# Shaping a helical minibinder against a Nudix hydrolase domain

Our starting design was a 75-residue, three-helix minibinder, modelled against a Nudix hydrolase domain-containing protein from Gammaproteobacteria.

Target sequence: MTEFSGCKLALILNGKLLVYKRDFSDSIPFSGMYDLPGGGREGEESPVECVLRELEEEFGLQVSEERLSYCEKYALSSGSYGYFYAAKICEEELNMISFGNEGVSWQMMSIHDYLSKTDSIPHLKERIHKYLERAL

Starting design: MSSEEIEELAEELNRAADELLFKKDLKLEDFKETYKLYEKHRKALKGSDSPEAKYYLRYIEILLEAVEKPLKALQ

Predicted structure:
């Protein structure tokens, strides 16, 4: 049994990340900030199943697991784990995005802009920095 | 604070942030525990003048604001 709590994904095309702006709600953490695809584990799914399910639910994209080119596993305070993935998409897939109900909006934001904005979720910047050091 | 101590602090901040993003049924206590952790680390960082400490001070202030909103809303 894999012990993990959730996953996030850096989905990239031409130096830009797929990001979304979280809902403006006072009852959620990181309200109105720029987030990445992903979320918490449901049922007995694997980390790969989790991240691909979230991608389909949030953006309507069906991406095969072979597209995941990067994986970072990291410990959580609870003793569980989180997973950070990266994958590349093509223009055709980008044009097929069907944004779900979660969040205000989505966009392809340059990696540079995401890393420099104060309303990008800070720890995801750290995860992206590590990905860039290892992949580039 | 040493660079190693700041790095350990940063990892703790990041782990707590992921916990909040992944947990489905967040309760008031989850936000209280996270707020307490972030405040503890903010106080520790204020005792250092290094550029690294100043960077994480701004970083942690963003995290505190992100947690403070739901704390107020759920009380």
């Amino acid at each position: 049994m894999t012990e993990f709590s959730g996953c996030k994904l850096a989905l990239i095309l031409n130096g830009k990340l797929l990001v979304y702006k979280r809902d403006f709600s006072d009852s959620i953490p990181f309200s109105g900030m720029y987030d990445l695809p992903g979320g918490g584990r449901e049922g007995e799914e694997s980390p790969v199943e989790c991240v691909l399910r979230e991608l389909e639910e949030e953006f309507g994209l069906q991406v095969s697991e072979e597209r995941l080119s990067y994986c970072e596993k990291y410990a959580l305070s609870s003793g569980s784990y989180g997973y950070f993935y990266a994958a590349k998409i093509c223009e055709e897939e980008l044009n097929m995005i069907s944004f779900g109900n979660e969040g205000v909006s989505w966009q392809m934001m340059s990696i540079h802009d995401y890393l420099s904005k104060t309303d990008s979720i800070p720890h995801l910047k750290e995860r992206i920095h590590k990905y860039l050091e290892r992949a580039l | 604070m040493s660079s190693e101590e700041i790095e350990e602090l940063a990892e703790e901040l990041n782990r707590a942030a992921d916990e909040l993003l992944f947990k489905k049924d967040l309760k008031l206590e989850d936000f209280k525990e996270t707020y307490k952790l972030y405040e503890k680390h903010r106080k520790a960082l204020k005792g250092s003048d290094s550029p690294e400490a100043k960077y994480y001070l701004r970083y942690i202030e963003i995290l505190l604001e992100a947690v403070e909103k739901p704390l107020k809303a759920l009380q």

The binder's first helix ran past the target's His123 and its Tyr74 to Ser78 stretch, setting the binder's Phe22 against the strand from Ser5 to Lys8. The third helix reached from the target's Pro122 and Glu126 to its Asp26 to Phe30 loop.

None of these binders was made or assayed, so every structure and binding effect here is a prediction. At each step a script made one or two swaps in the template, the best design so far, and the result was compared with that template.

## Phenylalanine in place of Leu21, arginine in place of Lys69

The calculation disfavored this opening pair. In the first helix, Leu21 had rested against the target's Phe30, Ile121 and His123, and phenylalanine also reached Lys8, Arg22, Asp35 and Leu124. Arg69 hydrogen-bonded to the target's Ser31 backbone. However, the binder's Lys24 lost its salt bridge to the target's Glu42, so the added bulk may have disturbed the fit nearby.

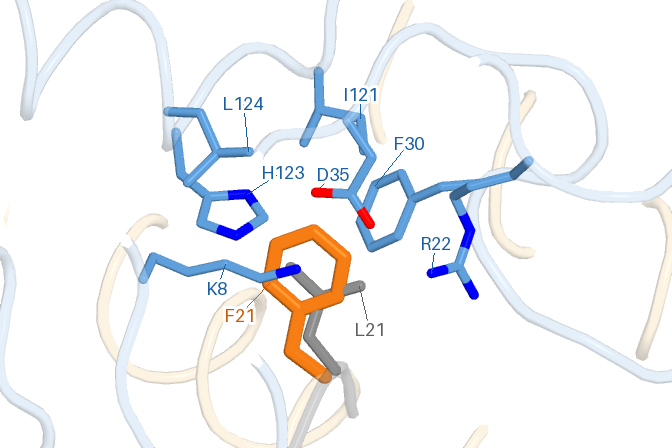
Phenylalanine (orange) in place of Leu21 (gray), with target residues (blue) including Phe30, Ile121 and His123. Throughout, dashed lines are the polar contacts of just the one model drawn; the discussion ignores those that don't recur across predictions.

## Glutamine in place of Arg15

This swap was favored by the calculation and entered the template. Both side chains lay against the target's Ala75 and Leu76, but glutamine's amide added a hydrogen bond to the Ala75 backbone. Along the same helix, Glu11 gained a salt bridge to the target's Arg127, and Glu19 a hydrogen bond to its Ser77. The shorter, neutral residue probably let the helix settle better.

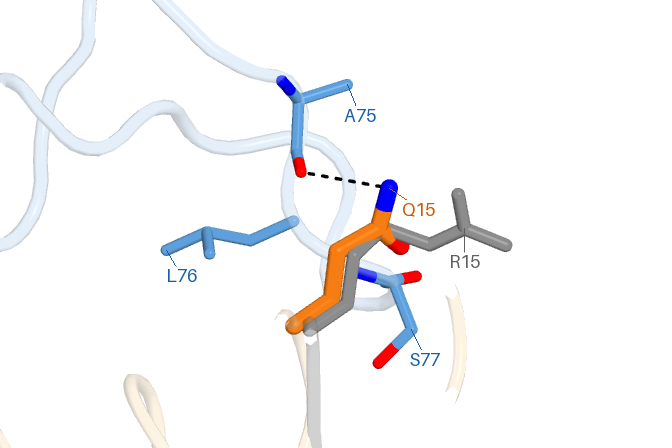
Glutamine in place of Arg15, beside the target's Ala75, Leu76 and Ser77.

## Lysine in place of Phe22, tryptophan in place of Leu63

Together, these were strongly disfavored. Phe22 had covered the target's Ser5 to Lys8, Gly39 and Leu76, whereas lysine kept only Gly6 and Cys7. In the third helix, Trp63 traded the target's Phe30 for His123. Losing the broad aromatic face was a plausible cause, though either swap could have contributed.

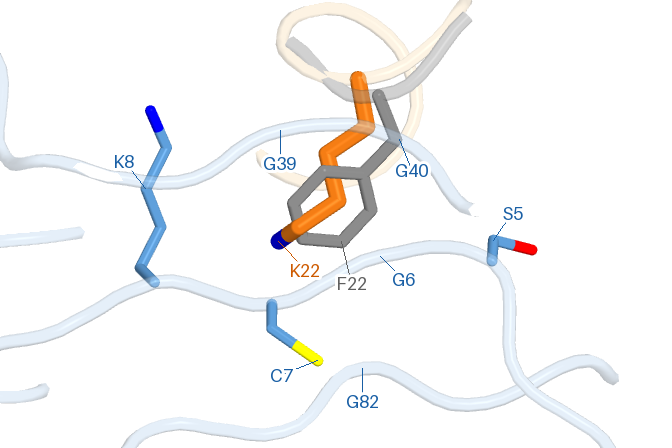
Lysine in place of Phe22, with the target's Ser5 to Lys8, Gly39 and Gly40.

## Lysine in place of Tyr59, leucine in place of Ala66

These third-helix swaps were disfavored. Tyrosine had leaned on the target's Pro122 and Glu126, which lysine only grazed, despite the acid's opposite charge. Leu66 extended beyond the target's Phe30 to Met33 and Pro122, but the binder's Ile62 and Leu63 each lost contact with that patch, suggesting crowding.

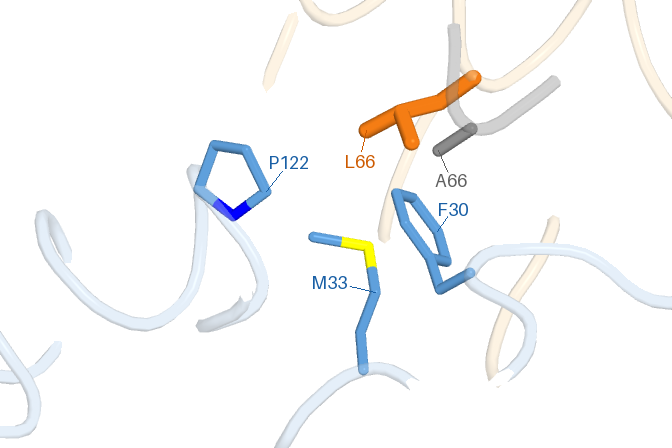
Leucine in place of Ala66, near the target's Phe30, Met33 and Pro122.

## Arginine in place of Gln15, phenylalanine in place of Leu74

The calculation disfavored this combination. Restoring arginine removed the bond to the target's Ala75 backbone, along with the links Glu11 and Glu19 had gained. The binder's position 74 merely brushed the target's Ser27 either way, so the reversal at 15 seemed the likelier cause.

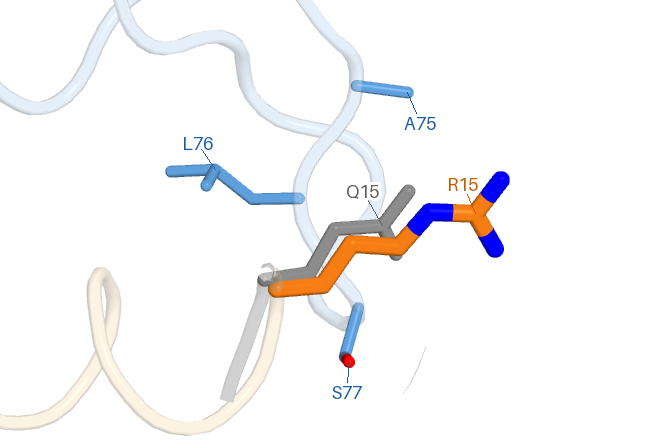
Arginine in place of Gln15, beside the target's Ala75, Leu76 and Ser77.

## Valine in place of Ala17

This small swap was heavily disfavored. Valine touched the target's Phe30 and His123, as alanine had, but the binder's Leu21 lost His123 and its Glu19 lost a bond to the target's Ser77. A branched side chain probably wedged the first helix out of position.

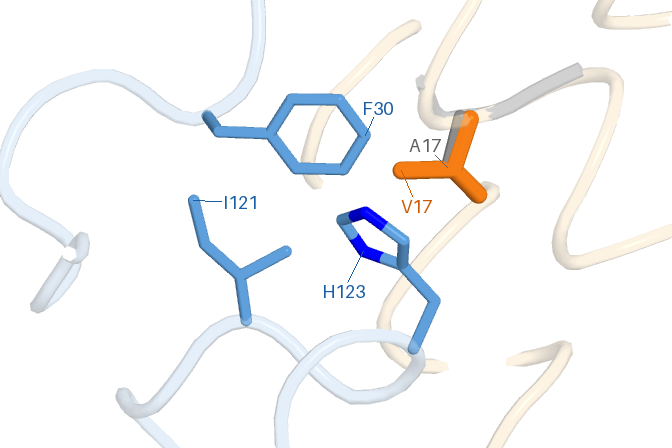
Valine in place of Ala17, with the target's Phe30, Ile121 and His123.

## Serine in place of Asn14, methionine in place of Phe22

Here the result was disfavored. Serine scarcely reached the target's His123, where asparagine had rested. Methionine kept part of phenylalanine's footprint but gave up the target's Lys8 and Gly39. Both swaps thinned the interface, and greasiness alone may not have replaced a flat ring.

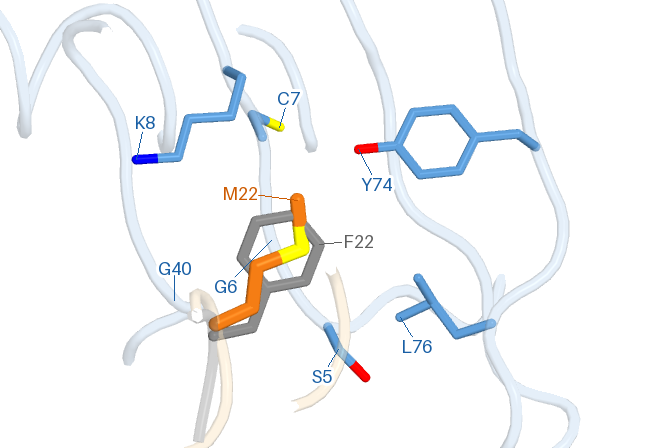
Methionine in place of Phe22, with the target's Ser5 to Lys8 and Leu76.

## Glutamine in place of Pro70

The calculation strongly disfavored this swap, late in the third helix. Proline had nestled against the target's Ser27 and Ile28. Glutamine shifted to Ile28 and Pro29 and hydrogen-bonded to the Ile28 backbone, while the distant binder residue Glu19 lost a bond to the target's Ser77. The local contacts did not explain so large a drop.

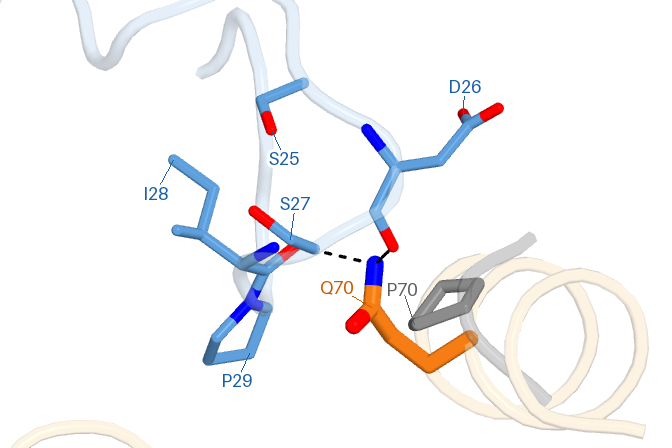
Glutamine in place of Pro70, along the target's Ser25 to Pro29.

## Tyrosine in place of Asp18, arginine in place of Ala73

This pair, too, was disfavored by a wide margin. Asp18 had hydrogen-bonded to the target's Tyr74 and His123 and formed a salt bridge with Arg127. Tyrosine touched more of the target but could not supply the charge, a likely cost, and the binder's Glu11 also lost its bridge to Arg127. Arg73 added contact with the target's Ser27.

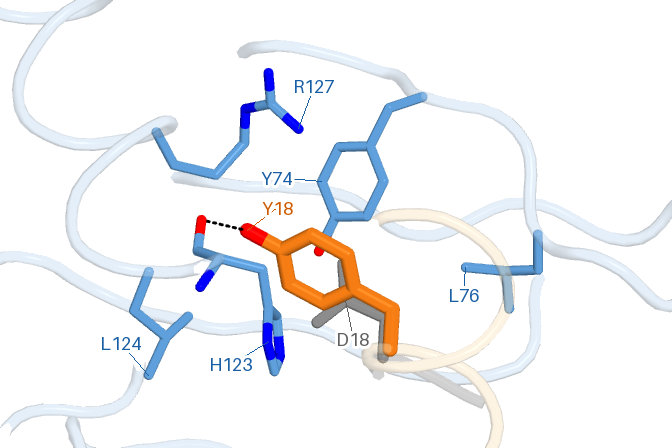
Tyrosine in place of Asp18, among the target's Tyr74, Leu76, His123, Leu124 and Arg127.

## Leucine in place of Pro70

Leucine was strongly disfavored. It kept proline's contacts and added the target's Pro29, yet the binder's Gln15, Ala17 and Leu21 all lost interactions. Since polar and nonpolar replacements had both fared badly, proline's compact shape or its constraint on the backbone probably mattered.

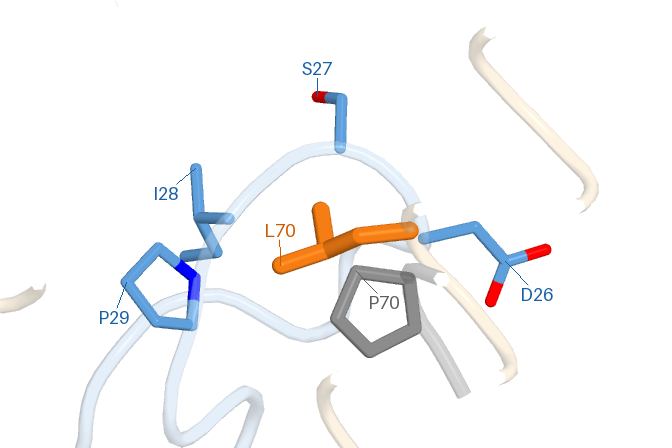
Leucine in place of Pro70, along the target's Asp26 to Pro29.

## Glutamate in place of Asp18, threonine in place of Lys27

The calculation favored these swaps, and both joined the template. Glutamate retained the salt bridge to the target's Arg127 and the hydrogen bond to His123, while its longer chain lay against Leu76 instead of Tyr74. The binder's loop position 27 had no lasting target contact either way. Gln15 lost its bond to the target's Ala75, so the reason for the net gain was uncertain, though the acid's extra reach may have helped.

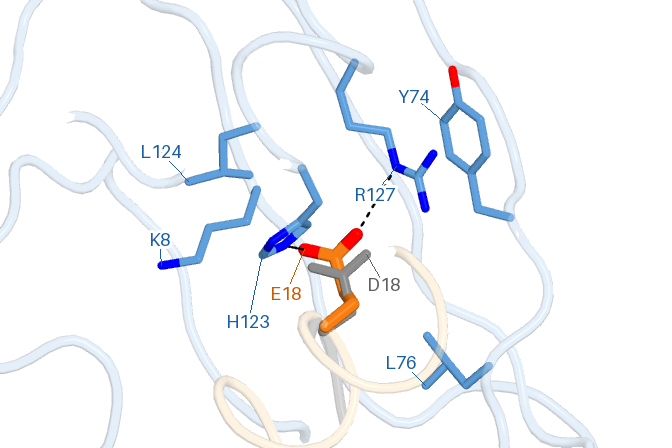
Glutamate in place of Asp18, with the target's Tyr74, Leu76, His123 and Arg127.

## Arginine in place of Asn14, glutamine in place of Leu21

This step was disfavored by the calculation. Arg14 formed a salt bridge with the target's Glu126 but approached the like-charged Arg127. Gln21 hydrogen-bonded to the target's Asp35 and His123 while giving up Ile121, and the binder's Glu18 lost its own bond to His123. Repulsion and weaker nonpolar packing may have outweighed the new bonds.

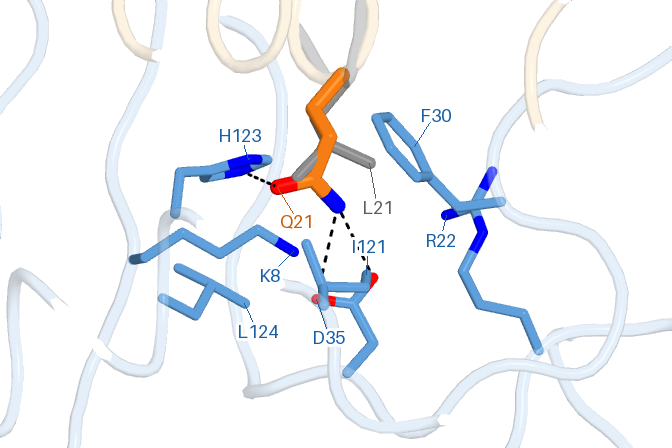
Glutamine in place of Leu21, with target residues including Phe30, Asp35, Ile121 and His123.

## Phenylalanine in place of Tyr38, lysine in place of Ala73

Both swaps passed into the template, because the calculation favored the pair. Lys73 kept alanine's contact with the target's Asp26 and added a hydrogen bond to Ser27. The binder's Ala66 gained a backbone-to-backbone bond with the target's Phe30, suggesting a snugger fit along that loop. Position 38, in the second helix, stayed off the interface, though an indirect contribution remained possible.

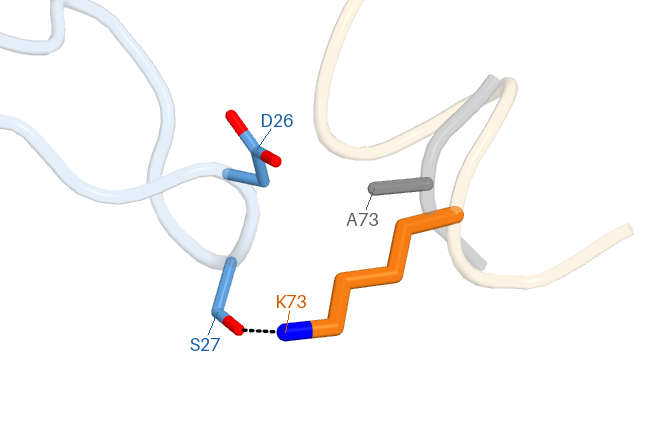
Lysine in place of Ala73, beside the target's Asp26 and Ser27.

## Tyrosine in place of Phe31

The calculation was essentially indifferent, and the template kept phenylalanine. Either ring, projecting from the second helix, rested on the target's Pro29, and the added hydroxyl found no target partner.

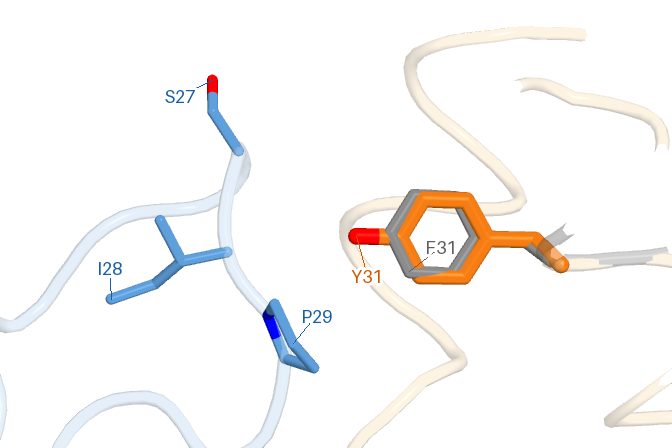
Tyrosine in place of Phe31, near the target's Ser27, Ile28 and Pro29.

## Aspartate in place of Phe22, tyrosine in place of Ile62

These swaps were heavily disfavored. Of phenylalanine's broad footprint, the short, charged aspartate kept only the target's Gly6. Tyr62 abandoned isoleucine's contacts with the target's Met33 and Pro122 and just skimmed Thr118. Packing was lost on both helices, so neither swap could be blamed alone.

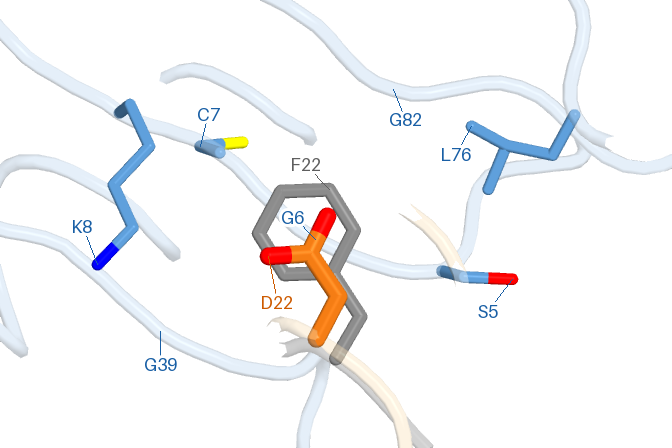
Aspartate in place of Phe22, with the target's Ser5 to Lys8, Gly39 and Leu76.

## Arginine in place of Asn14, glycine in place of Ala17

The calculation came down strongly against this pair. Arg14 again bridged to the target's Glu126 while crowding Arg127 with like charge. Glycine lost alanine's firm contact with the target's His123, and its flexibility may also have loosened the helix.

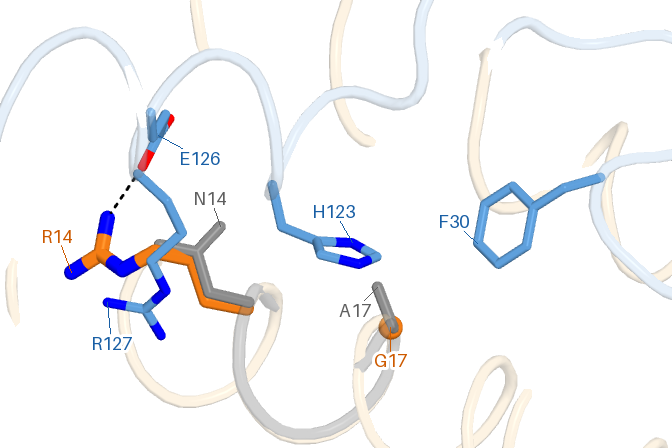
Arginine in place of Asn14 and glycine in place of Ala17, with the target's Phe30, His123, Glu126 and Arg127.

## The resulting design

The best design carried Gln15, Glu18, Thr27, Phe38 and Lys73. The calculation favored it greatly over the start and predicted its interface with confidence.

Final design: MSSEEIEELAEELNQAAEELLFKKDLTLEDFKETYKLFEKHRKALKGSDSPEAKYYLRYIEILLEAVEKPLKKLQ

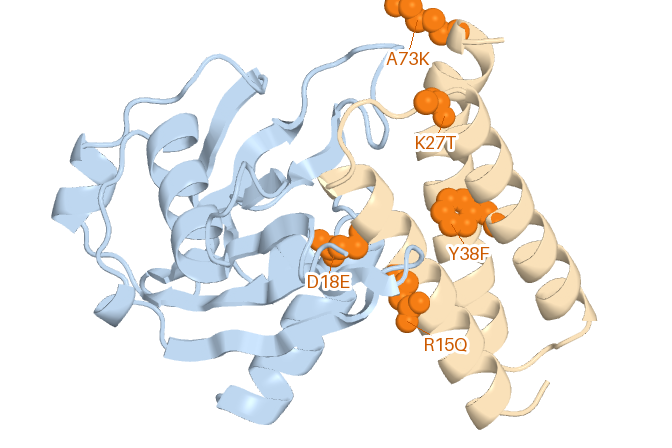
The final complex, with the target pale blue, the binder pale orange and the changed side chains as orange spheres.

## What this target wants

On the binder's first helix, the predictions favored a flat aromatic ring at 22 against the target's Ser5 to Lys8, and leucine at 21 beside its Phe30, Ile121 and His123. They favored an acid at 18 facing the target's Arg127, glutamine over arginine at 15, and alanine at 17. Glu19, never varied, supplied hydrogen bonds to the target's Ser77 and Ser78.

On the third helix, the preferred designs kept Tyr59, Ile62, Leu63 and a small Ala66 around the target's Pro122 and Phe30, with Pro70 and Lys73 along its Asp26 to Ile28 loop.

The clearest things to avoid were branching at binder position 17 and replacing Pro70, since those swaps were tried alone. Paired swaps also argued against removing the ring at 22, removing the acid at 18, or putting arginine at 14. Extra contacts at one position often came with losses elsewhere, and the predictions generally favored swaps that preserved the fit of both helices.